Q: Which surface of the target does the binder cover? The target is a DUF5611 domain-containing protein from a Methanomassiliicoccales archaeon, and the binder is a nanobody, numbered sequentially along its chain.

Target: MMEYDIKRGHFKNIESDGLKDMLTEFFGGYQEDGDTLIANYGAMIEMRVKVLSKSSLVVETKTDTNVSDDVAMDTIRKFNKFLESATGLNSKQRRDRLSKKAKEGKL

Starting nanobody: QVQLQESGGGLVEAGGSLRLSCLGSGLTSTILINGWFRQAPGKEREFVASIFRSSGSTNYADSVKGRFTISRDNAKNTVYLQMSSLKPEDTAVYYCAGRTVPLGAVWGQGTQVTVSS

The two are predicted to dock like this:
């Protein structure tokens, strides 16, 4: 389970049907389980995503590592693009925030 | 949580060999691609080698092709960089990396390799 910050001003992109629309755009669809949305794509055999707050998104994934090289690369690319769209933060910005939280004991 | 720890660095004479190891712990089963990068003083971090977890396919920077070999031992959860015919320009801090879906890229702390002339 990973908690991702949502950049200030970007919650509007995922509120209401925004997150559902993104899951459809990036992964081809979703299922609902209460307040959690579920998708799969490529090596990511299950992704569970939930809006925790206006500033935080929680994601849990199950990954199949026994995939072709093209599937591995495409899955990584799609997930990173999805998270950038949903949070407003690129891959480096997300890593930097996680590293800062780990050093401060906030993870 | 994925953690990577490098070892095997040190001082070696030009023309010599070293084997770097990268031990993974935690959720390393989520890593799809492993790699090695290096950073010399005053320079940007540069790609050295990569290996796909499932197929074992490898890629190398032109500067190390034919001299370095990346490999992975799944049973030991360890990635290796075998370095041969070392040159002073190979002197750098070497970083192990992994690409995962939830975290993007994961990095180790680095191990120093110094090649003397």
């Amino acid at each position: 389970m990973m908690e991702y910050d949502i950049k200030r001003g970007h919650f509007k992109n995922i509120e209401s049907d925004g997150l559902k629309d993104m899951l459809t755009e990036f992964f081809g669809g979703y299922q609902e389980d209460g307040d959690t949305l579920i998708a799969n794509y490529g090596a990511m055999i299950e992704m569970r995503v939930k809006v925790l707050s206006k500033s935080s998104l929680v994601v849990e994934t199950k990954t199949d590592t026994n995939v072709s090289d093209d599937v591995a690369m495409d899955t990584i690319r799609k997930f990173n693009k999805f998270l950038e769209s949903a949070t407003g933060l690129n891959s480096k910005q997300r890593r930097d925030r996680l590293s800062k939280k780990a050093k401060e004991g906030k993870l | 949580q994925v953690q990577l720890q490098e070892s095997g660095g040190g001082l070696v004479e030009a023309g010599g060999s070293l084997r770097l190891s990268c031990l993974g712990s935690g959720l390393t089963s989520t890593i799809l691609i492993n790699g090695w990068f290096r950073q010399a003083p005053g320079k940007e971090r540069e790609f050295v080698a990569s290996i796909f977890r499932s197929s074992g396919s490898t890629n190398y920077a032109d500067s190390v092709k034919g001299r370095f070999t990346i490999s992975r031992d799944n049973a030991k959860n360890t990635v290796y960089l075998q370095m041969s015919s070392l040159k002073p320009e190979d002197t750098a801090v070497y970083y192990c990396a992994g690409r995962t879906v939830p975290l993007g890229a994961v990095w180790g702390q680095g191990t120093q390799v110094t090649v003397s002339s």

A: It covers a helix face running from target Asp69 to Phe79, the neighbouring strands bearing Met2, Tyr4 and Thr63, and loops around Met44 and Thr65. The nanobody's CDR1 loop lies between helix and strand, CDR2 meets Asp69 and the Thr65 loop, and CDR3 reaches the N-terminal strand. All structures and binding effects here are computed rather than measured, so they may be mistaken.

Q: What does p.Arg53Ser/p.Ser54Gly in CDR2 do?

A: It is predicted to boost binding, and the result becomes the parent sequence, the design that later changes are made on and judged against. Binder residue 53 largely lets go of target Thr65, while residue 54 trades its contacts with Asn66 for a backbone-to-backbone hydrogen bond with Thr65. Glycine's flexibility may allow that close approach, though the two changes are not separated.

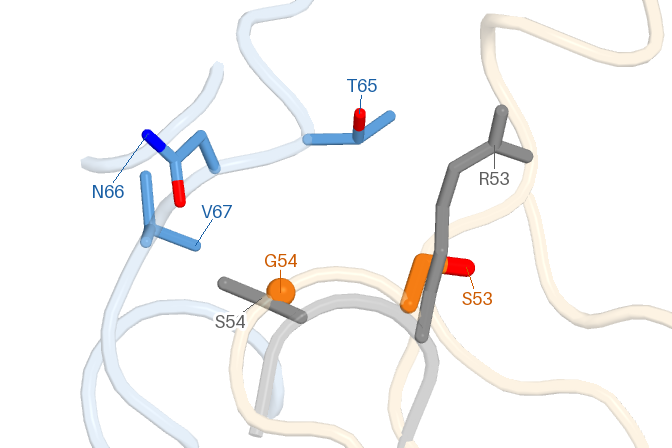
The p.Arg53Ser/p.Ser54Gly changes, with old side chains gray, new ones orange, and target Thr65, Asn66 and Val67 blue. Only one of the repeated predictions is pictured each time, with dashes for its possible hydrogen bonds; some don't hold up in repeat predictions, and the text doesn't count them.

Q: How about p.Phe52Ile/p.Arg99Ser, in CDR2 and CDR3?

A: This step is predicted to be very harmful. In the parent sequence, Phe52 rests on target Asp69, Ala72 and Met73, and Arg99 on Ile76. The variant cannot be placed reliably, perhaps because both smaller side chains withdraw support from the same helix.

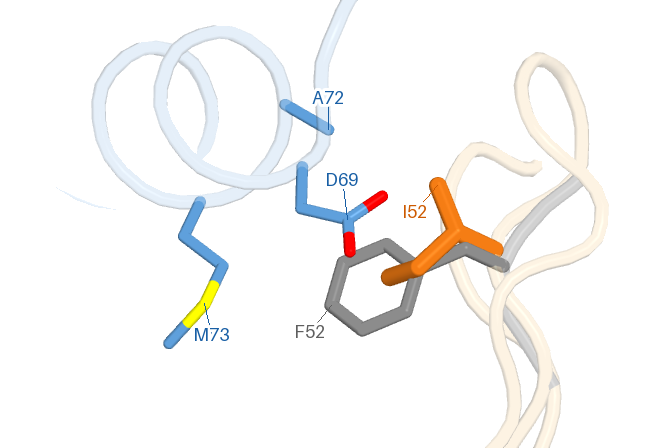
The p.Phe52Ile change beside target Asp69, Ala72 and Met73.

Q: And p.Ser55Lys/p.Val101Arg?

A: That pair is predicted to diminish binding sharply. Binder Ser55 normally hydrogen-bonds to target Asp69, and Val101 sits against target Met44 and Phe79. No dependable arrangement emerges afterwards; a long, charged arginine plausibly suits that oily patch poorly, but the lysine may share the blame.

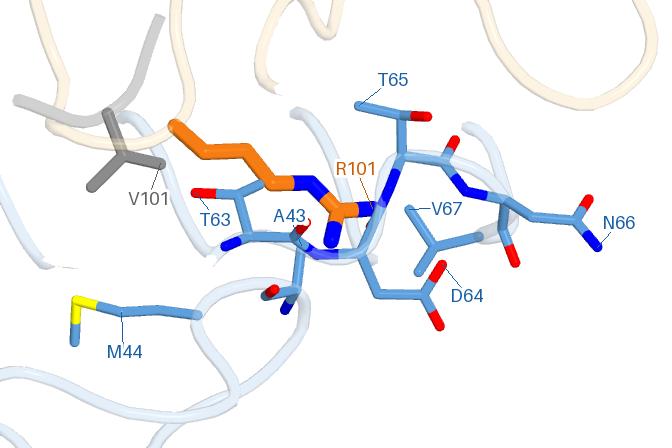
The p.Val101Arg change, overlaid on the parent sequence's pose, near target Met44, Thr63 and Thr65.

Q: What happens with two aromatic rings, p.Ser55Tyr/p.Leu103Phe?

A: Together they are predicted to be harmful. Binder Tyr55 lies against target Val67 and Ser68, giving up serine's hydrogen bond to Asp69. In CDR3, Phe103 touches target Met2 as leucine does, so the missing bond is the likelier cause.

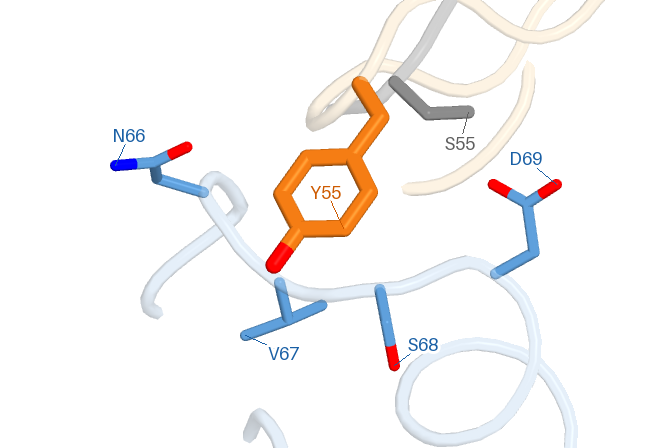
The p.Ser55Tyr change with target Asn66 through Asp69.

Q: What about p.Leu103Ile alone?

A: It is predicted to be harmless but brings no gain, so leucine stays. Either isomer contacts target Met2, suggesting that branching matters little here.

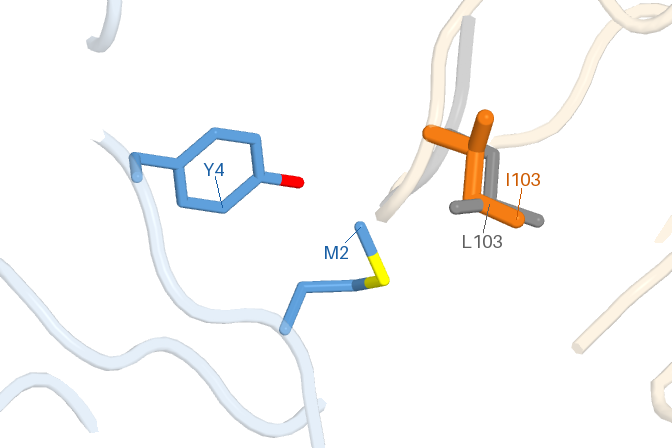
The p.Leu103Ile change near target Met2 and Tyr4.

Q: How does p.Ser29Gly in CDR1 fare?

A: Predicted binding is essentially unchanged, and the change is not kept. Serine only grazes target Thr65, and glycine grazes Thr63 and Thr65, so there seems little to lose.

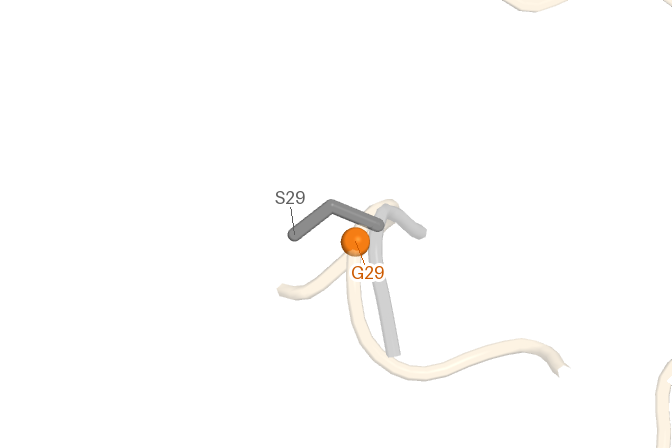
The p.Ser29Gly change, with no target residue near enough to draw.

Q: What comes of p.Pro102Leu/p.Ala105Val in CDR3?

A: The step is predicted to be helpful, and both changes join the parent sequence. Binder Leu102 keeps proline's backbone hydrogen bond to target Tyr4 and adds packing against Met1, Met2, Tyr4, Val59 and Thr61. Binder residue 105 goes from brushing target Arg95 to having no consistent contact. Leucine's reach into a mostly hydrophobic patch probably explains the gain, although it is not tested alone.

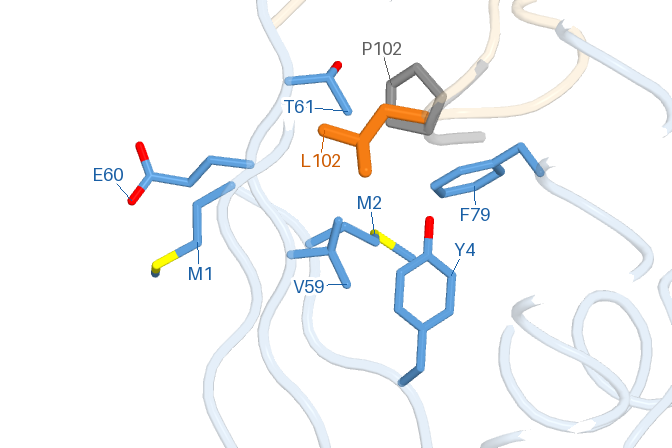
The p.Pro102Leu change among target Met1, Met2, Tyr4, Val59 and Thr61.

Q: Back in CDR2, what does p.Gly54Tyr/p.Ser57Ala do?

A: It is predicted to diminish binding greatly. Binder Tyr54 leans on target Asn66 in place of the backbone bond to Thr65. Ala57, lacking serine's hydroxyl, loses the hydrogen bond to target Asp69 and hardly reaches it. The loop apparently sheds two anchors at once.

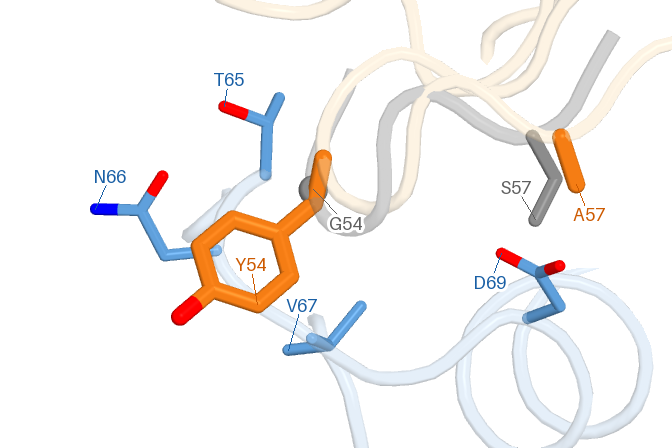
The p.Gly54Tyr/p.Ser57Ala changes beside target Thr65, Asn66 and Asp69.

Q: And p.Ser53Gln/p.Ser57Arg?

A: This pair is predicted to be harmless, with no advantage, so the parent sequence stands. Binder Gln53 makes fuller contact with target Thr65 than serine does, and Arg57 replaces the hydrogen bond to target Asp69 with a salt bridge. That carboxylate seems to accept either partner.

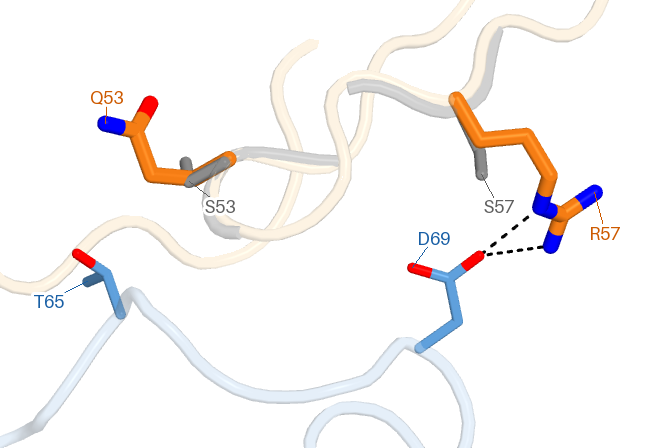
The p.Ser53Gln/p.Ser57Arg changes with target Thr65 and Asp69.

Q: What is the effect of p.Leu32Ser/p.Gly54Tyr?

A: It is predicted to be severely harmful. In CDR1, Leu32 nestles among target Ala43, Thr63, Thr65, Ala72 and Ile76, a space that small, polar serine is unlikely to fill. Tyrosine also displaces the glycine bonded to target Thr65, and the variant has no trustworthy placement.

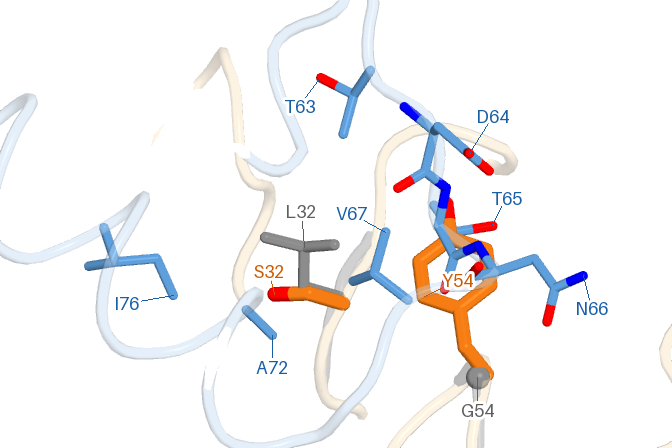
The p.Leu32Ser/p.Gly54Tyr changes, overlaid on the parent sequence's pose, near target Thr63, Thr65, Ala72 and Ile76.

Q: How does p.Leu103Trp compare?

A: Tryptophan is predicted to boost binding and is carried forward. In the current parent sequence, Leu103 only skims target Met2, whereas the broad indole ring settles against it. Methionine pairs well with aromatic rings, which may outweigh binder Leu102 losing contact with target Thr61.

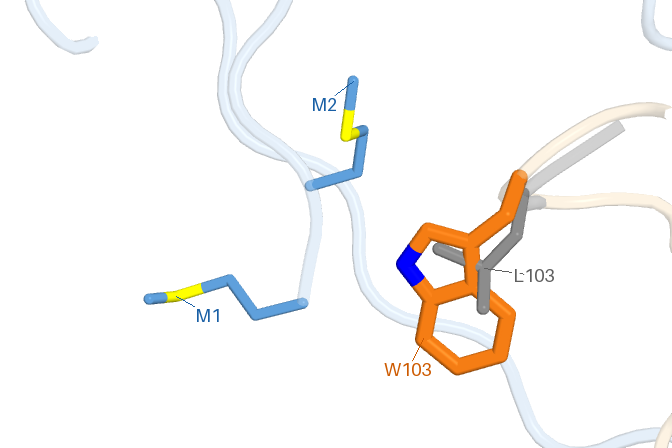
The p.Leu103Trp change beside target Met1 and Met2.

Q: What about the same residue in CDR2, p.Phe52Trp?

A: There it is predicted to be harmful. Trp52 covers target Asp69, Ala72 and Met73 just as phenylalanine does, but binder Leu32 loses target Ala43 and binder Ser57 loses its bond to Asp69. The larger ring may nudge its neighbours out of position.

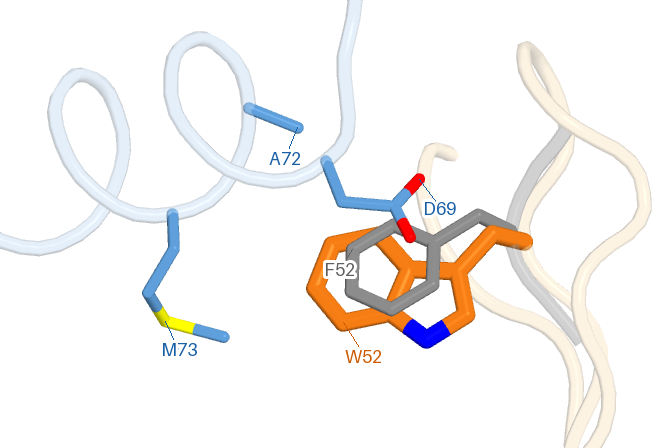
The p.Phe52Trp change against target Asp69, Ala72 and Met73.

Q: And p.Thr30Pro/p.Leu102Trp, in CDR1 and CDR3?

A: The combination is predicted to diminish binding markedly. Binder Trp102 retains the backbone bond to target Tyr4 and the contacts with Met1 and Met2, and gains packing and a hydrogen bond at Thr61, but stops packing against Tyr4 and Val59. Binder Pro30 presses closer to target Thr63 and Thr65, Trp103 gains target Leu98, and Leu32 loses target Ala43. Tryptophan may fit leucine's niche badly, but these mixed contacts do not explain so large a drop.

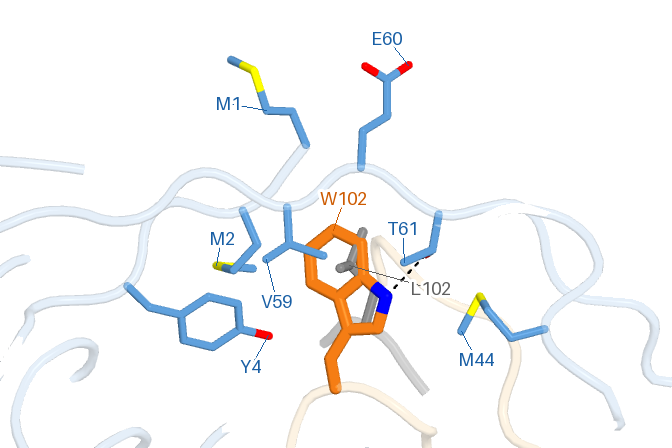
The p.Leu102Trp change among target Met1, Met2, Tyr4, Val59 and Thr61.

Q: What does p.Leu32Ile do?

A: It is predicted to be harmful. Binder Ile32 holds on to target Thr63, Ala72 and Ile76 but loses Ala43 and Thr65. Since the isomers are similarly hydrophobic, this lone change suggests that the site depends on shape.

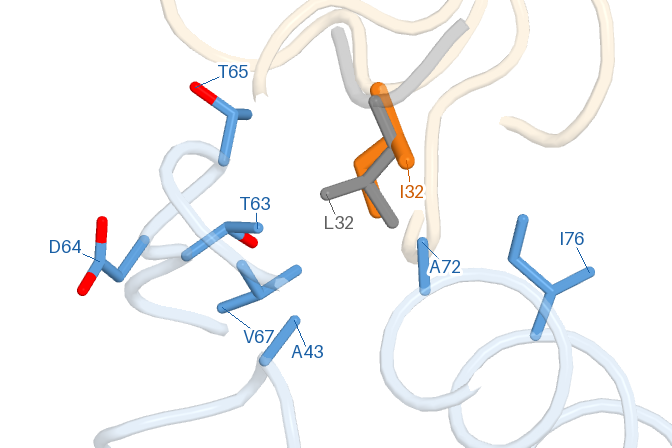
The p.Leu32Ile change with target Ala43, Thr63, Thr65, Ala72 and Ile76.

Q: How about p.Leu32Phe/p.Gly54Lys?

A: This step is predicted to diminish binding. Binder Phe32 keeps leucine's partners and adds target Asp64, while Lys54 exchanges the Thr65 backbone bond for packing and a hydrogen bond with target Asn66. Elsewhere, binder Val101 gains target Thr63 and Phe52 loses target Ala72. The new contacts apparently fail to repay those lost.

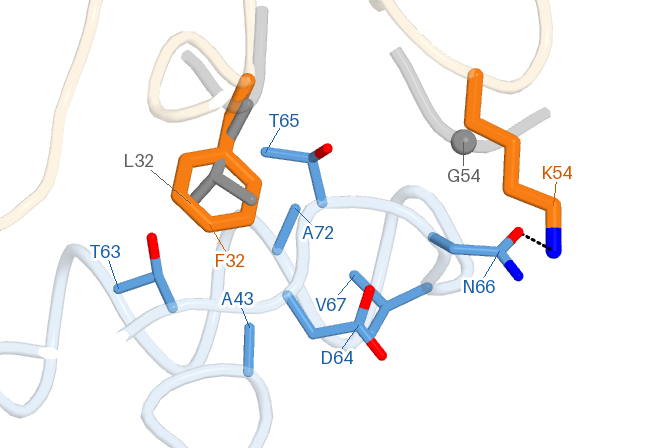
The p.Leu32Phe/p.Gly54Lys changes near target Asp64, Thr65, Asn66 and Ala72.

Q: What happens with two acidic residues, p.Gly54Asp/p.Leu102Glu?

A: They are predicted to be very harmful. The binder's position becomes uncertain, so new contacts cannot be described. Glutamate would bring charge to where Leu102 meets target Met1, Met2, Tyr4 and Val59, and aspartate may disrupt glycine's backbone bond to target Thr65.

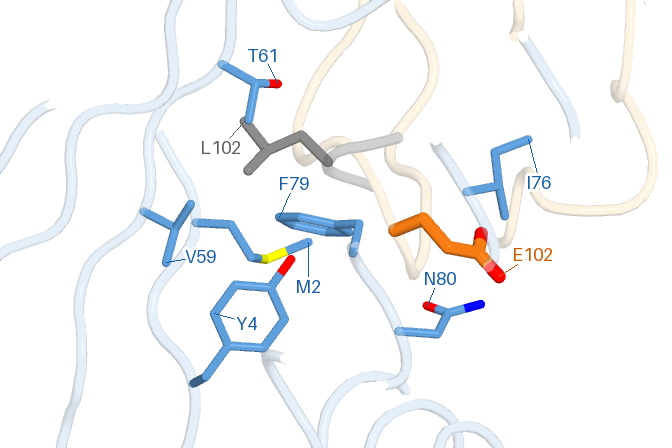
The p.Leu102Glu change near target Met2, Tyr4, Val59 and Phe79.

Q: And p.Leu32Asn/p.Gly54Ser?

A: These changes are predicted to diminish binding steeply, again leaving no reliable placement. Serine at binder position 54 is the starting residue, which bonds to target Asn66 rather than Thr65 in that design. Polar asparagine in leucine's seat by target Ala72 and Ile76 is therefore the stronger suspect, though unproven.

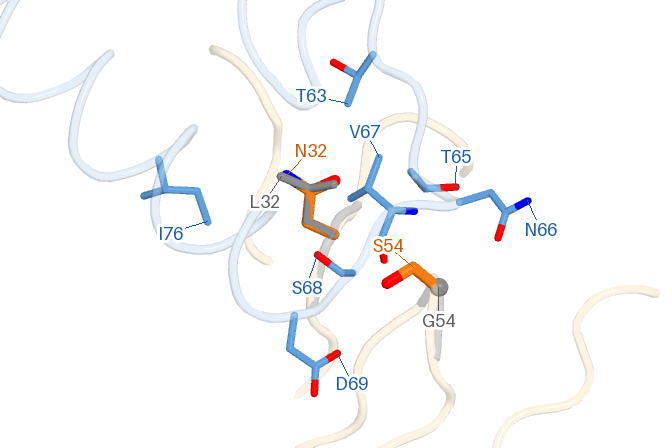
The p.Leu32Asn/p.Gly54Ser changes, overlaid on the parent sequence's pose, near target Thr63, Thr65, Asn66 and Ile76.

Q: What does p.Ser55Asn/p.Ser57Arg do?

A: It is predicted to be highly harmful. Both serine bonds to target Asp69 vanish and the nanobody sits differently, with Asn55 hydrogen-bonding to target Ser99 and Arg57 lying against that residue and bonding to its backbone. Arg57 is tolerated in an earlier pairing, which points toward Asn55 or the loss of both serines together.

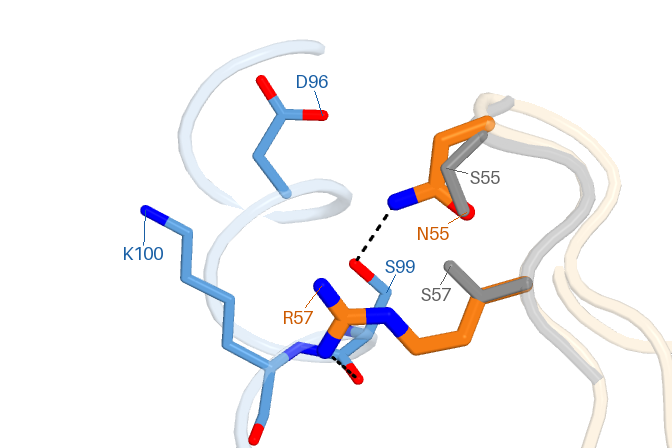
The p.Ser55Asn/p.Ser57Arg changes, with the old binder overlaid on the new pose, near target Asp96, Ser99 and Lys100.

Q: Which design comes out best overall?

A: The one carrying p.Arg53Ser/p.Ser54Gly/p.Pro102Leu/p.Leu103Trp/p.Ala105Val. Together these changes are predicted to boost binding greatly over the start, and the interface is modelled with confidence.

Its sequence is: QVQLQESGGGLVEAGGSLRLSCLGSGLTSTILINGWFRQAPGKEREFVASIFSGSGSTNYADSVKGRFTISRDNAKNTVYLQMSSLKPEDTAVYYCAGRTVLWGVVWGQGTQVTVSS

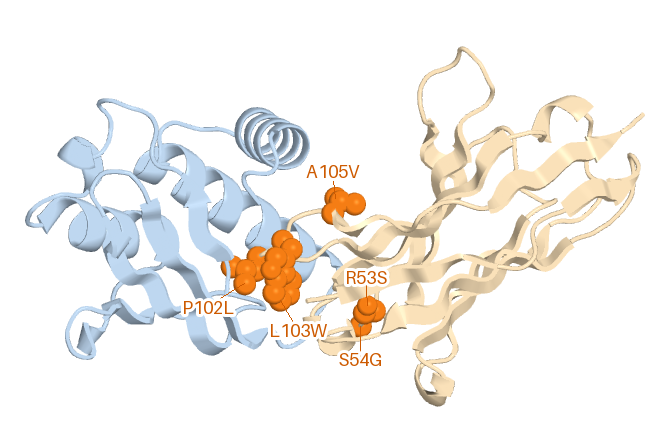
The whole final complex, with the target pale blue, the binder pale orange, and side chains that differ from the start as orange spheres.

Q: So what does this target want from a binder?

A: The predictions favor well-fitted hydrophobic side chains: binder Leu32 between the target's helix and strand, Phe52 on the helix, Leu102 against target Tyr4 and Val59, and Trp103 over target Met2. Binder Arg99 and Val101 add packing on target Ile76 and the Met44 and Phe79 patch, though neither is tested alone.

At the polar edge, they favor binder Gly54, bonded to the backbone of target Thr65, and hydrogen-bond donors for target Asp69: serine at 55, and serine or possibly arginine at 57.

They disfavor polar or charged residues at binder positions 32, 101 and 102, and replacing Gly54 or Ser55, although that evidence comes from paired changes. Shape matters too: isoleucine at 32 and tryptophan at 52 each diminish predicted binding, while position 103 benefits from the larger ring.